The target was a polymerase nucleotidyl transferase domain-containing protein from Kytococcus, possibly a single domain of it: MLHTTPGRALARHRSELIALLARHGMTNPRVFGSVARREDVPGSDLDVLVDVTPQIDLLDLIDAAEEAEALLEVPVELVASRALRPGHEILRTAVAL

The starting binder was an antibody Fv, numbered here sequentially along each chain: VH: QVQLQQSDAELVKPGASVKISCKASGYTNTNYLMHWVKQKPEQGLEWIGYILPSYGLTKYNEKFKGKATLTADKSSSTAYMQLNSLTSEDSAVYFCKMNSLSYWGQGTTLTVSS VL: DIVMTQSQKFMSTSLGNRVSVTCKASQNVGSSLAWFQQKPGQSPKTLIYSASYRYSGVPDRFTGSGSGTDFTLTINNVQSEDLAEYFCQQYNSPPYTFGGGTKLEIK

Co-folded model of the target and the binder:
């Protein structure tokens, strides 16, 4: 089975992904990592940075990531922005969806 | 709080089909994976597949392709699993569960008896 | 398919003891490993996710450890309500396979 790149999968499902994340209380989605650098290849993760309220925990992120993986058919990692120190490279370089 | 209510136990004859339902309540998000799991007393748990109801996307364990068909009705927050061409090997308790790690239904016992 | 092996089908212990339930994956699953508890006549309930994180409401006497292929659920200070069957499941890649289960008896 051929794997698409995460960037191509995102392009096909962008609005659906945004809506999925919003239903989990996850806002301001941005990409980082290989997709943001346009270096993604088949097998790469789609790395997504989100803002969450204090009620959203690691299990919520795991659940949303699994739903996103089902939608996009590529591995997805979700990171909450509050888990990163101010000035972190991811915060500076992430690209809005 | 989220609850998954499954349809009642079924007693059916070999060769028949059955459709088991799983209704979600207390959860307004239509974007969730509904997984189905088979449990036989001496054989443990087997993952059957999932459906993402918002998009009608399904993924099946190869072992259950042709045996199980997963559908959903978004407006009623209900997922369904149809099992076809039933044999005694299909006798089991079937669970729905929301996402990989979250809520489990109470189970539906299927007995296939000649 | 990734085969999940729980080598002990039955374990016996006494109240207050420590027990460890093991689970081995045939392939690296990273930390995408969950533990479930199933009491007689009930549906399974999540105990541990991401190999070592306790699900909401789970007592801290339940701990998970391991990564890759070897995982352990440890129950400290075993209580009478811990009479159950314990299953591991990998959720790294479909099909999402379960271990065969370990039934804990309390003397």
């Amino acid at each position: 089975m051929l794997h698409t790149t995460p960037g191509r999968a995102l392009a096909r499902h962008r609005s659906e992904l945004i809506a999925l994340l919003a239903r989990h209380g996850m806002t301001n989605p941005r990409v980082f990592g290989s997709v943001a650098r346009r270096e993604d290849v088949p097998g790469s993760d789609l790395d997504v940075l989100v803002d969450v309220t204090p009620q959203i925990d690691l299990l919520d992120l795991i659940d949303a990531a699994e739903e996103a993986e089902a939608l996009l058919e590529v591995p997805v990692e979700l990171v909450a922005s509050r888990a990163l120190r101010p000035g972190h490279e991811i915060l500076r370089t992430a690209v809005a969806l | 709080q989220v609850q998954l209510q499954q349809s009642d136990a079924e007693l059916v004859k070999p060769g028949a089909s059955v459709k088991i339902s799983c209704k979600a309540s207390g959860y307004t998000n239509t974007n969730y994976l509904m997984h189905w799991v088979k449990q036989k007393p001496e054989q443990g748990l087997e993952w059957i597949g999932y459906i993402l109801p918002s998009y009608g996307l399904t993924k099946y364990n190869e072992k259950f392709k042709g045996k199980a068909t997963l559908t959903a009705d978004k407006s009623s927050s209900t997922a369904y699993m149809q099992l076809n061409s039933l044999t005694s090997e299909d006798s089991a308790v079937y669970f729905c569960k929301m996402n990989s790690l979250s809520y489990w239904g109470q189970g539906t016992t299927l007995t296939v008896s000649s | 398919d990734i085969v999940m092996t729980q080598s002990q089908k039955f374990m016996s212990t006494s109240l207050g003891n420590r027990v460890s339930v093991t689970c081995k994956a045939s392939q690296n699953v990273g930390s995408s490993l969950a533990w479930f508890q199933q009491k007689p006549g009930q549906s399974p309930k999540t105990l541990i996710y991401s190999a070592s994180y306790r699900y909401s409401g789970v007592p801290d006497r339940f701990t998970g450890s391991g990564s890759g292929t070897d995982f352990t659920l440890t129950i400290n200070n075993v209580q009478s309500e811990d009479l159950a069957e314990y299953f591991c499941q990998q959720y790294n890649s479909p099909p999402y396979t379960f271990g065969g289960g370990t039934k804990l008896e309390i003397k």

The site was largely helical. It comprised a hydrophobic patch (Leu58, Leu59, Ile62), an acidic stretch (Asp60, Asp63, Glu66, Glu67, Glu69), and Ala70 and Leu71 near Glu16 and Arg23. All structures and binding effects were computed with a model, and none was measured.

## Candidate 1

Heavy-chain Asn99→Gly, in CDR-H3, ranked about level with the starting design, which remained the working design. The asparagine had rested against target Asp63 and hydrogen-bonded to Glu67, whereas glycine only grazed Asp63 and Glu66. That hydrogen bond therefore appeared dispensable.

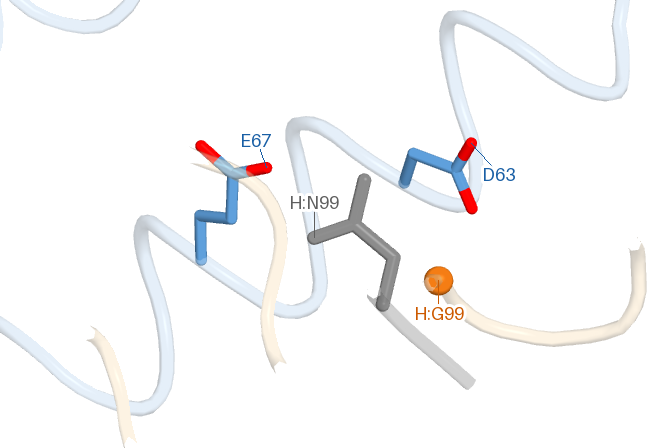
Heavy-chain Asn99→Gly with Asp63 and Glu67, showing the old side chain in gray, the new in orange and target residues in blue. Throughout, dashed lines are the polar contacts of just the one model drawn; some don't hold up in repeat predictions, and the text doesn't count them.

## Candidate 2

Heavy-chain Leu57→Ile + light-chain Pro94→Tyr was predicted to stabilize the complex and became the working design. In CDR-H2, isoleucine extended the leucine's hydrophobic contact with target Leu71 to Ala70. In CDR-L3, tyrosine reached target Glu69, where proline had made no lasting contact. Light-chain Tyr96 gained a hydrogen bond to Glu66, while heavy-chain Ser102 lost its bond to Asp63. Broader coverage may have helped, but neither mutation was tested alone.

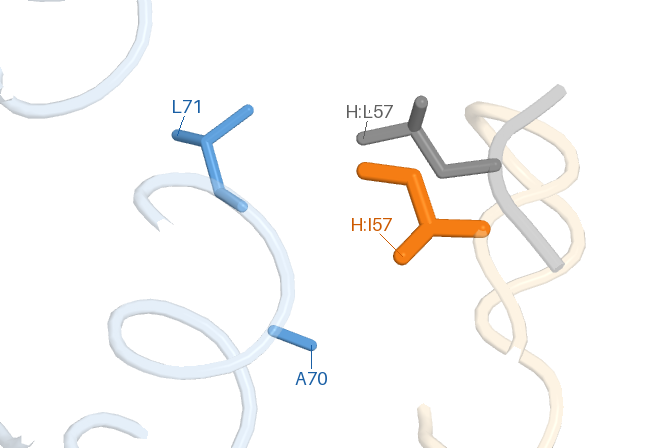
Heavy-chain Leu57→Ile with target Ala70 and Leu71.

## Candidate 3

Light-chain Tyr55→Lys + Tyr94→Thr left predicted binding essentially unchanged and was not kept. Position 55, in CDR-L2, lost its contact with target Leu59, and position 94 withdrew from Glu69. Neither aromatic ring seemed essential.

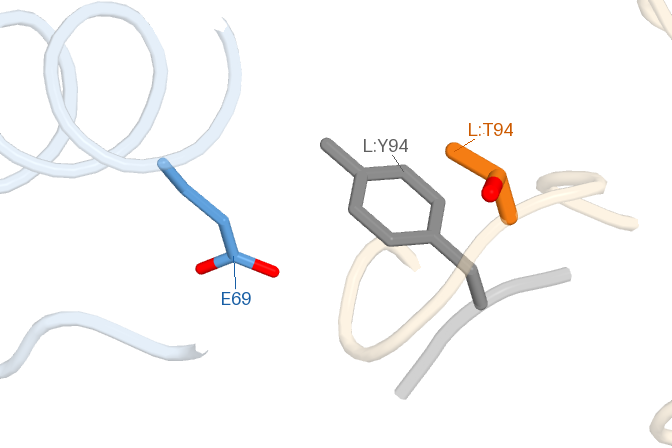
Light-chain Tyr94→Thr with target Glu69.

## Candidate 4

The framework mutation light-chain Tyr49→Trp ranked worse and was set aside. Like the tyrosine, tryptophan lay against target Leu58, Leu59 and Ile62, so the contacts did not explain the decline. The larger ring may have fitted the patch less comfortably.

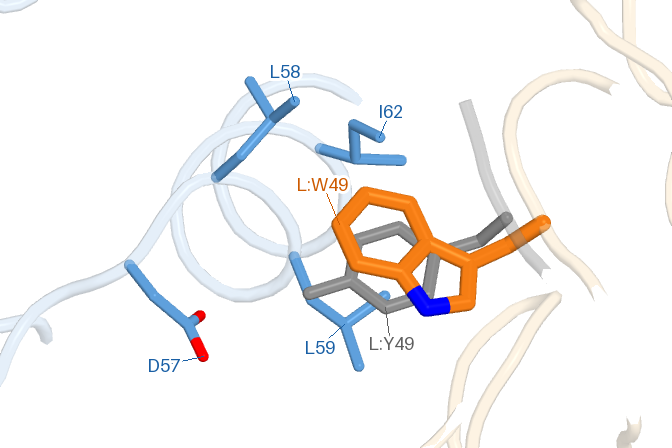
Light-chain Tyr49→Trp with target Asp57, Leu58, Leu59 and Ile62.

## Candidate 5

With heavy-chain Leu101→Val + Ser102→Arg, the Fv was more likely to bind, by the model, and both CDR-H3 mutations entered the working design. Valine gave up most of the leucine's contact with target Leu59 and Ile62. Arginine, replacing a serine that only brushed the surface, lay along Leu59 and Asp63 and formed salt bridges with Asp60 and Asp63. A long cationic side chain suits acidic residues bordering a hydrophobic patch, although its contribution was not separated from the valine's.

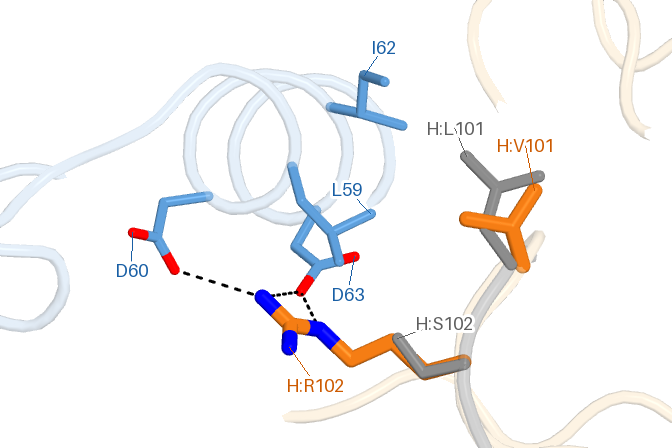
Heavy-chain Leu101→Val + Ser102→Arg with target Leu59, Asp60, Ile62 and Asp63.

## Candidate 6

Heavy-chain Asn99→Ser + light-chain Tyr49→Trp was predicted to destabilize the complex and was discarded. Serine hydrogen-bonded to target Asp63, which the asparagine had simply touched. Tryptophan retained the hydrophobic patch, but light-chain Tyr91 lost contact with Ile62. Having already ranked worse alone, tryptophan was the likelier cause.

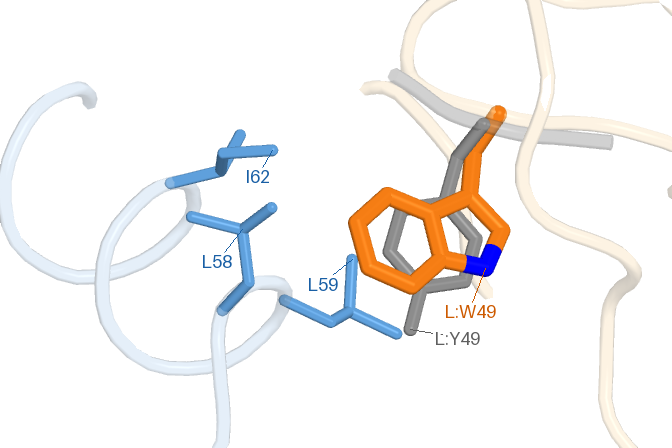
Light-chain Tyr49→Trp with target Leu58, Leu59 and Ile62.

## Candidate 7

Heavy-chain Leu33→Ile + Leu52→Ile ranked below the working design and was dropped. Position 33, in CDR-H1, stayed against target Glu66 and Glu67 but lost Ala70, which position 52, in CDR-H2, still touched. Heavy-chain Tyr55 also lost Leu71. Branching nearer the backbone may have spoiled the fit against the helix at either position.

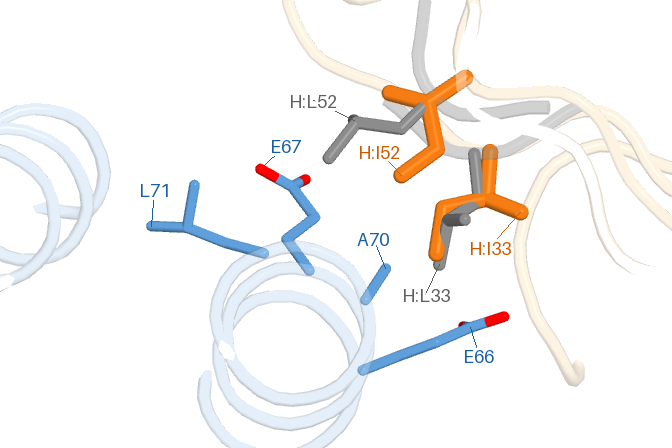
Heavy-chain Leu33→Ile + Leu52→Ile with target Glu66, Glu67, Ala70 and Leu71.

## Candidate 8

The model judged heavy-chain Tyr32→Phe + Arg102→Gly less likely to bind, so the working design stood. Either ring at position 32, in CDR-H1, merely skimmed target Glu67. Glycine removed the salt bridges to Asp60 and Asp63 and the contact with Leu59. This was the most visible loss, though the pairing left the cause uncertain.

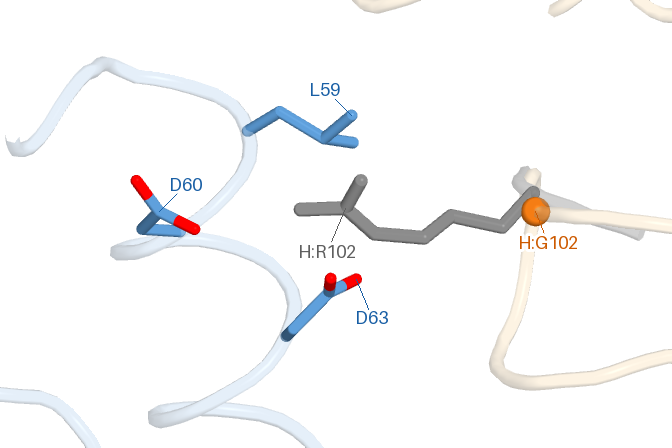
Heavy-chain Arg102→Gly with target Leu59, Asp60 and Asp63.

## Candidate 9

Heavy-chain Tyr55→Ala, in CDR-H2, made no clear difference to the ranking and was not adopted. Removing the ring ended its contacts with target Glu16 and Leu71. New contacts may have compensated: heavy-chain Asn29 hydrogen-bonded to Glu67, Asn31 met Leu20, and Ile57 reached Glu73.

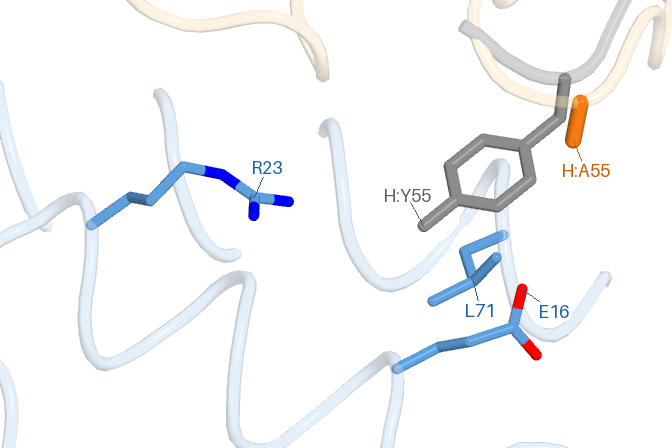
Heavy-chain Tyr55→Ala with target Glu16, Arg23 and Leu71.

## Candidate 10

Heavy-chain Arg102→Gly + light-chain Tyr94→Pro ranked on a par with the working design and did not replace it. The salt bridges to target Asp60 and Asp63 vanished again, while heavy-chain Val101 settled against Leu59. Position 94 was marginal with either residue. Arginine was thus not indispensable, and the contacts did not clearly explain the difference from candidate 8.

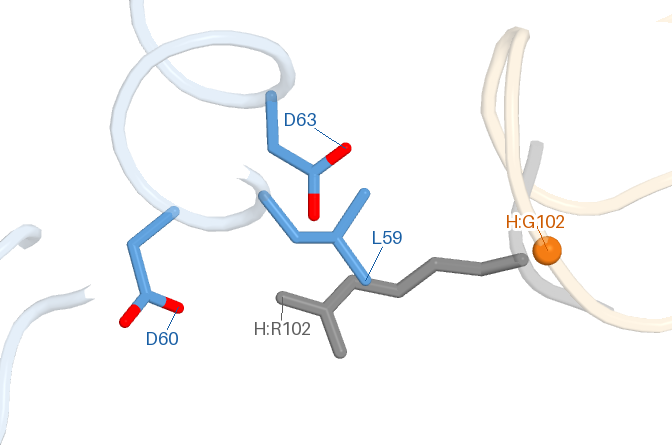
Heavy-chain Arg102→Gly with target Leu59, Asp60 and Asp63.

## Candidate 11

Predicted stability held steady with heavy-chain Ser100→Leu, in CDR-H3, which was not carried forward. The backbone hydrogen bond to target Glu66 survived, while the serine's side-chain bond gave way to nonpolar contact with the same residue. The hydroxyl appeared unnecessary.

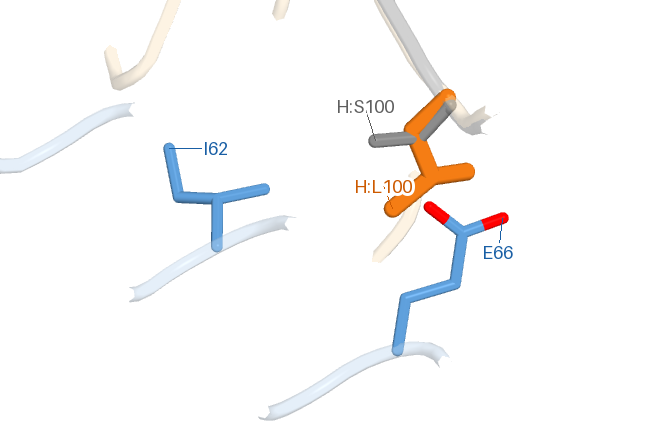
Heavy-chain Ser100→Leu with target Ile62 and Glu66.

## Candidate 12

Heavy-chain Tyr55→Phe + Ile57→Leu was about as likely to bind, by the model, and was not retained. Phenylalanine preserved the contacts with target Glu16 and Leu71, while leucine loosened those with Ala70 and Leu71. Heavy-chain Asn31 gained a hydrogen bond to Arg23. This edge of the interface again seemed tolerant.

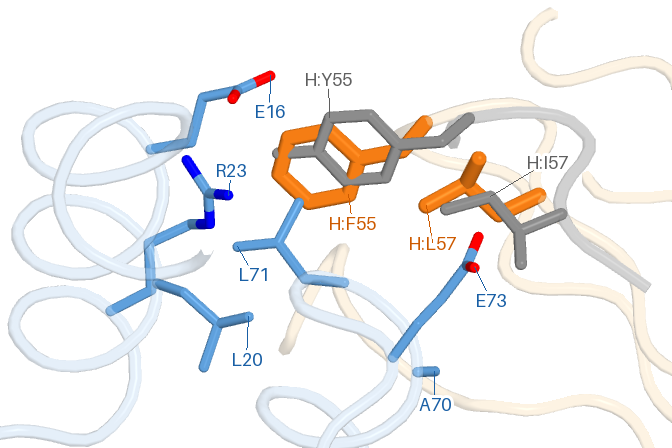
Heavy-chain Tyr55→Phe + Ile57→Leu with target Glu16, Leu20, Arg23, Ala70, Leu71 and Glu73.

## Candidate 13

Light-chain Tyr49→Arg ranked far worse and was rejected. Arginine kept only target Ile62, losing Leu58 and Leu59. The disturbance spread to the heavy chain, where Ser100 lost its backbone bond to Glu66, Asn99 moved from Asp63 to Glu66, and Leu33 left Ala70. A flexible, charged side chain was probably a poor cover for this hydrophobic patch, despite the acidic residues nearby.

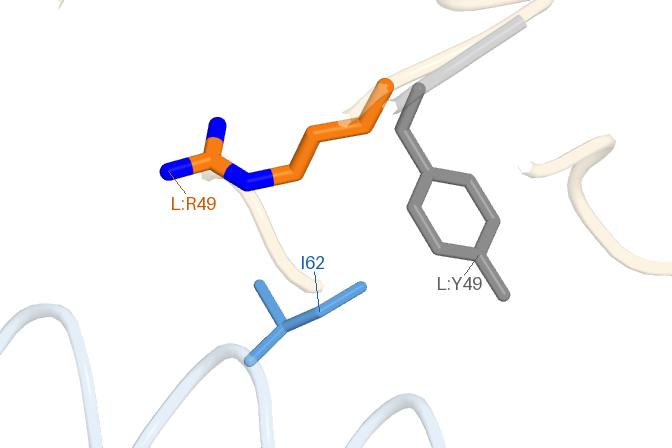
Light-chain Tyr49→Arg with target Ile62, the old binder laid onto the new pose.

## Candidate 14

Heavy-chain Ser100→Ala was predicted to stabilize the complex and joined the working design. Alanine kept the backbone hydrogen bond to target Glu66 and gave up the side-chain bond, while light-chain Tyr96 regained its own bond to that glutamate. Since leucine had brought no gain, a small nonpolar residue may have fitted best. The Tyr96 bond was not a sufficient explanation, having also appeared in candidates 6 and 8.

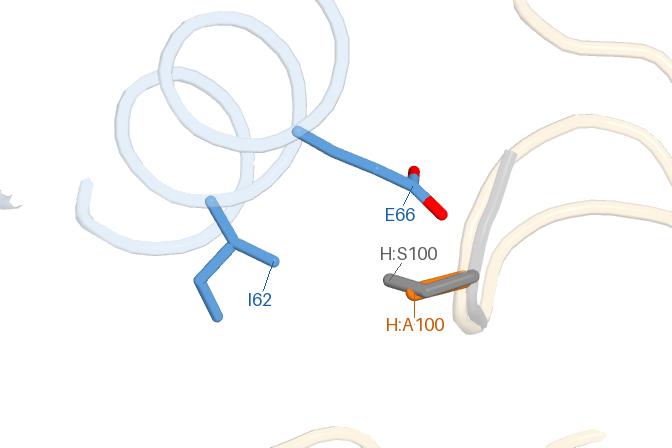
Heavy-chain Ser100→Ala with target Ile62 and Glu66.

## Candidate 15

Heavy-chain Pro53→Ala, in CDR-H2, left the ranking much as it was and was not taken up. Neither residue engaged the target. Nearby contacts shifted, with heavy-chain Leu52 meeting target Ala70 and Leu71, Asn31 meeting Arg23, and Leu33 leaving Ala70.

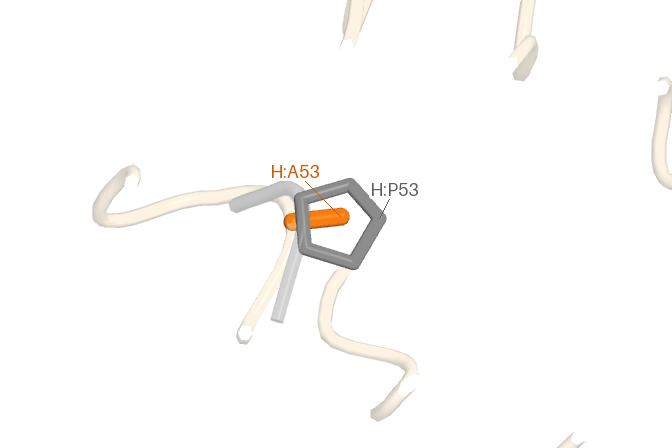
Heavy-chain Pro53→Ala, with no target residue close enough to draw.

## Candidate 16

Light-chain Val29→Ile + Ser31→Thr had no evident effect on predicted stability, and the working design was unchanged. Neither CDR-L1 position made sustained contact with the target before or after mutation.

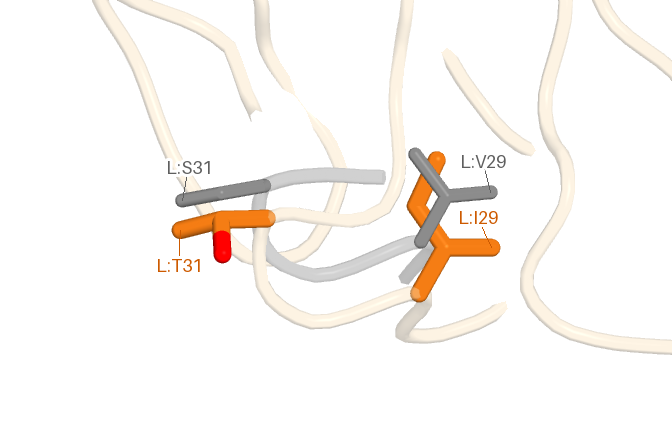
Light-chain Val29→Ile + Ser31→Thr, with no target residue close enough to draw.

## Candidate 17

Light-chain Ser31→Thr alone ranked about the same and was not kept. Like serine, threonine stayed clear of the target, so its extra methyl group had nothing there to engage.

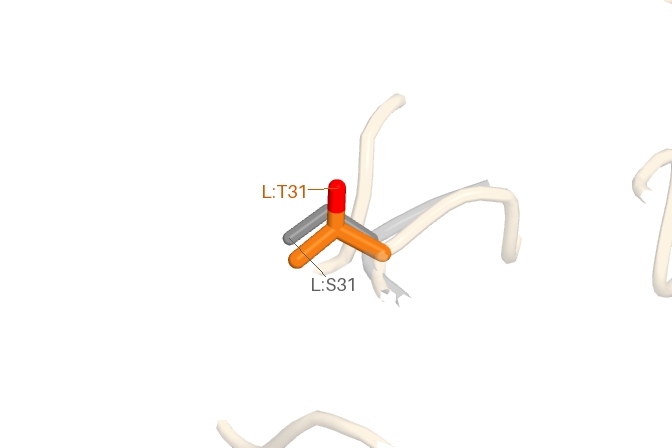
Light-chain Ser31→Thr, with no target residue close enough to draw.

## The final design

Candidate 14 was the best overall and ranked far better than the starting design, with a confidently predicted interface. It carried heavy-chain Leu57→Ile + Ser100→Ala + Leu101→Val + Ser102→Arg and light-chain Pro94→Tyr.

Its sequence was: VH: QVQLQQSDAELVKPGASVKISCKASGYTNTNYLMHWVKQKPEQGLEWIGYILPSYGITKYNEKFKGKATLTADKSSSTAYMQLNSLTSEDSAVYFCKMNAVRYWGQGTTLTVSS VL: DIVMTQSQKFMSTSLGNRVSVTCKASQNVGSSLAWFQQKPGQSPKTLIYSASYRYSGVPDRFTGSGSGTDFTLTINNVQSEDLAEYFCQQYNSYPYTFGGGTKLEIK

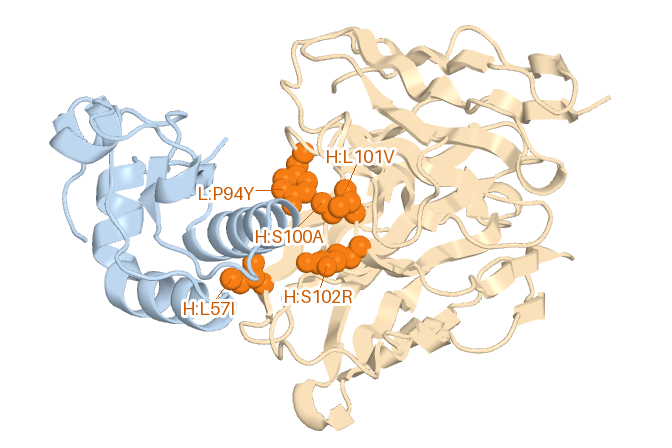
The final complex, with the target in pale blue, the binder in pale orange and side chains differing from the start as orange spheres.

The predictions favored, above all, tyrosine at light-chain 49 over target Leu58, Leu59 and Ile62, a patch also covered by light-chain Tyr53, Tyr55 and Tyr91. At target Glu66 they favored a small nonpolar residue at heavy-chain 100, bonding through its backbone, accompanied by hydrogen bonds from heavy-chain His35 and light-chain Tyr96. Arginine at heavy-chain 102, introduced with Val101, complemented Asp60 and Asp63, although the evidence that it was needed was mixed. Leucines at heavy-chain 33 and 52 suited the helix around Glu67 and Ala70.

Heavy-chain 53 and 55 and light-chain 29, 31, 55 and 94 tolerated the changes tried. The changes to avoid, by these predictions, were tryptophan and especially arginine at light-chain 49, paired isoleucines at heavy-chain 33 and 52, and glycine at heavy-chain 102 combined with Phe32.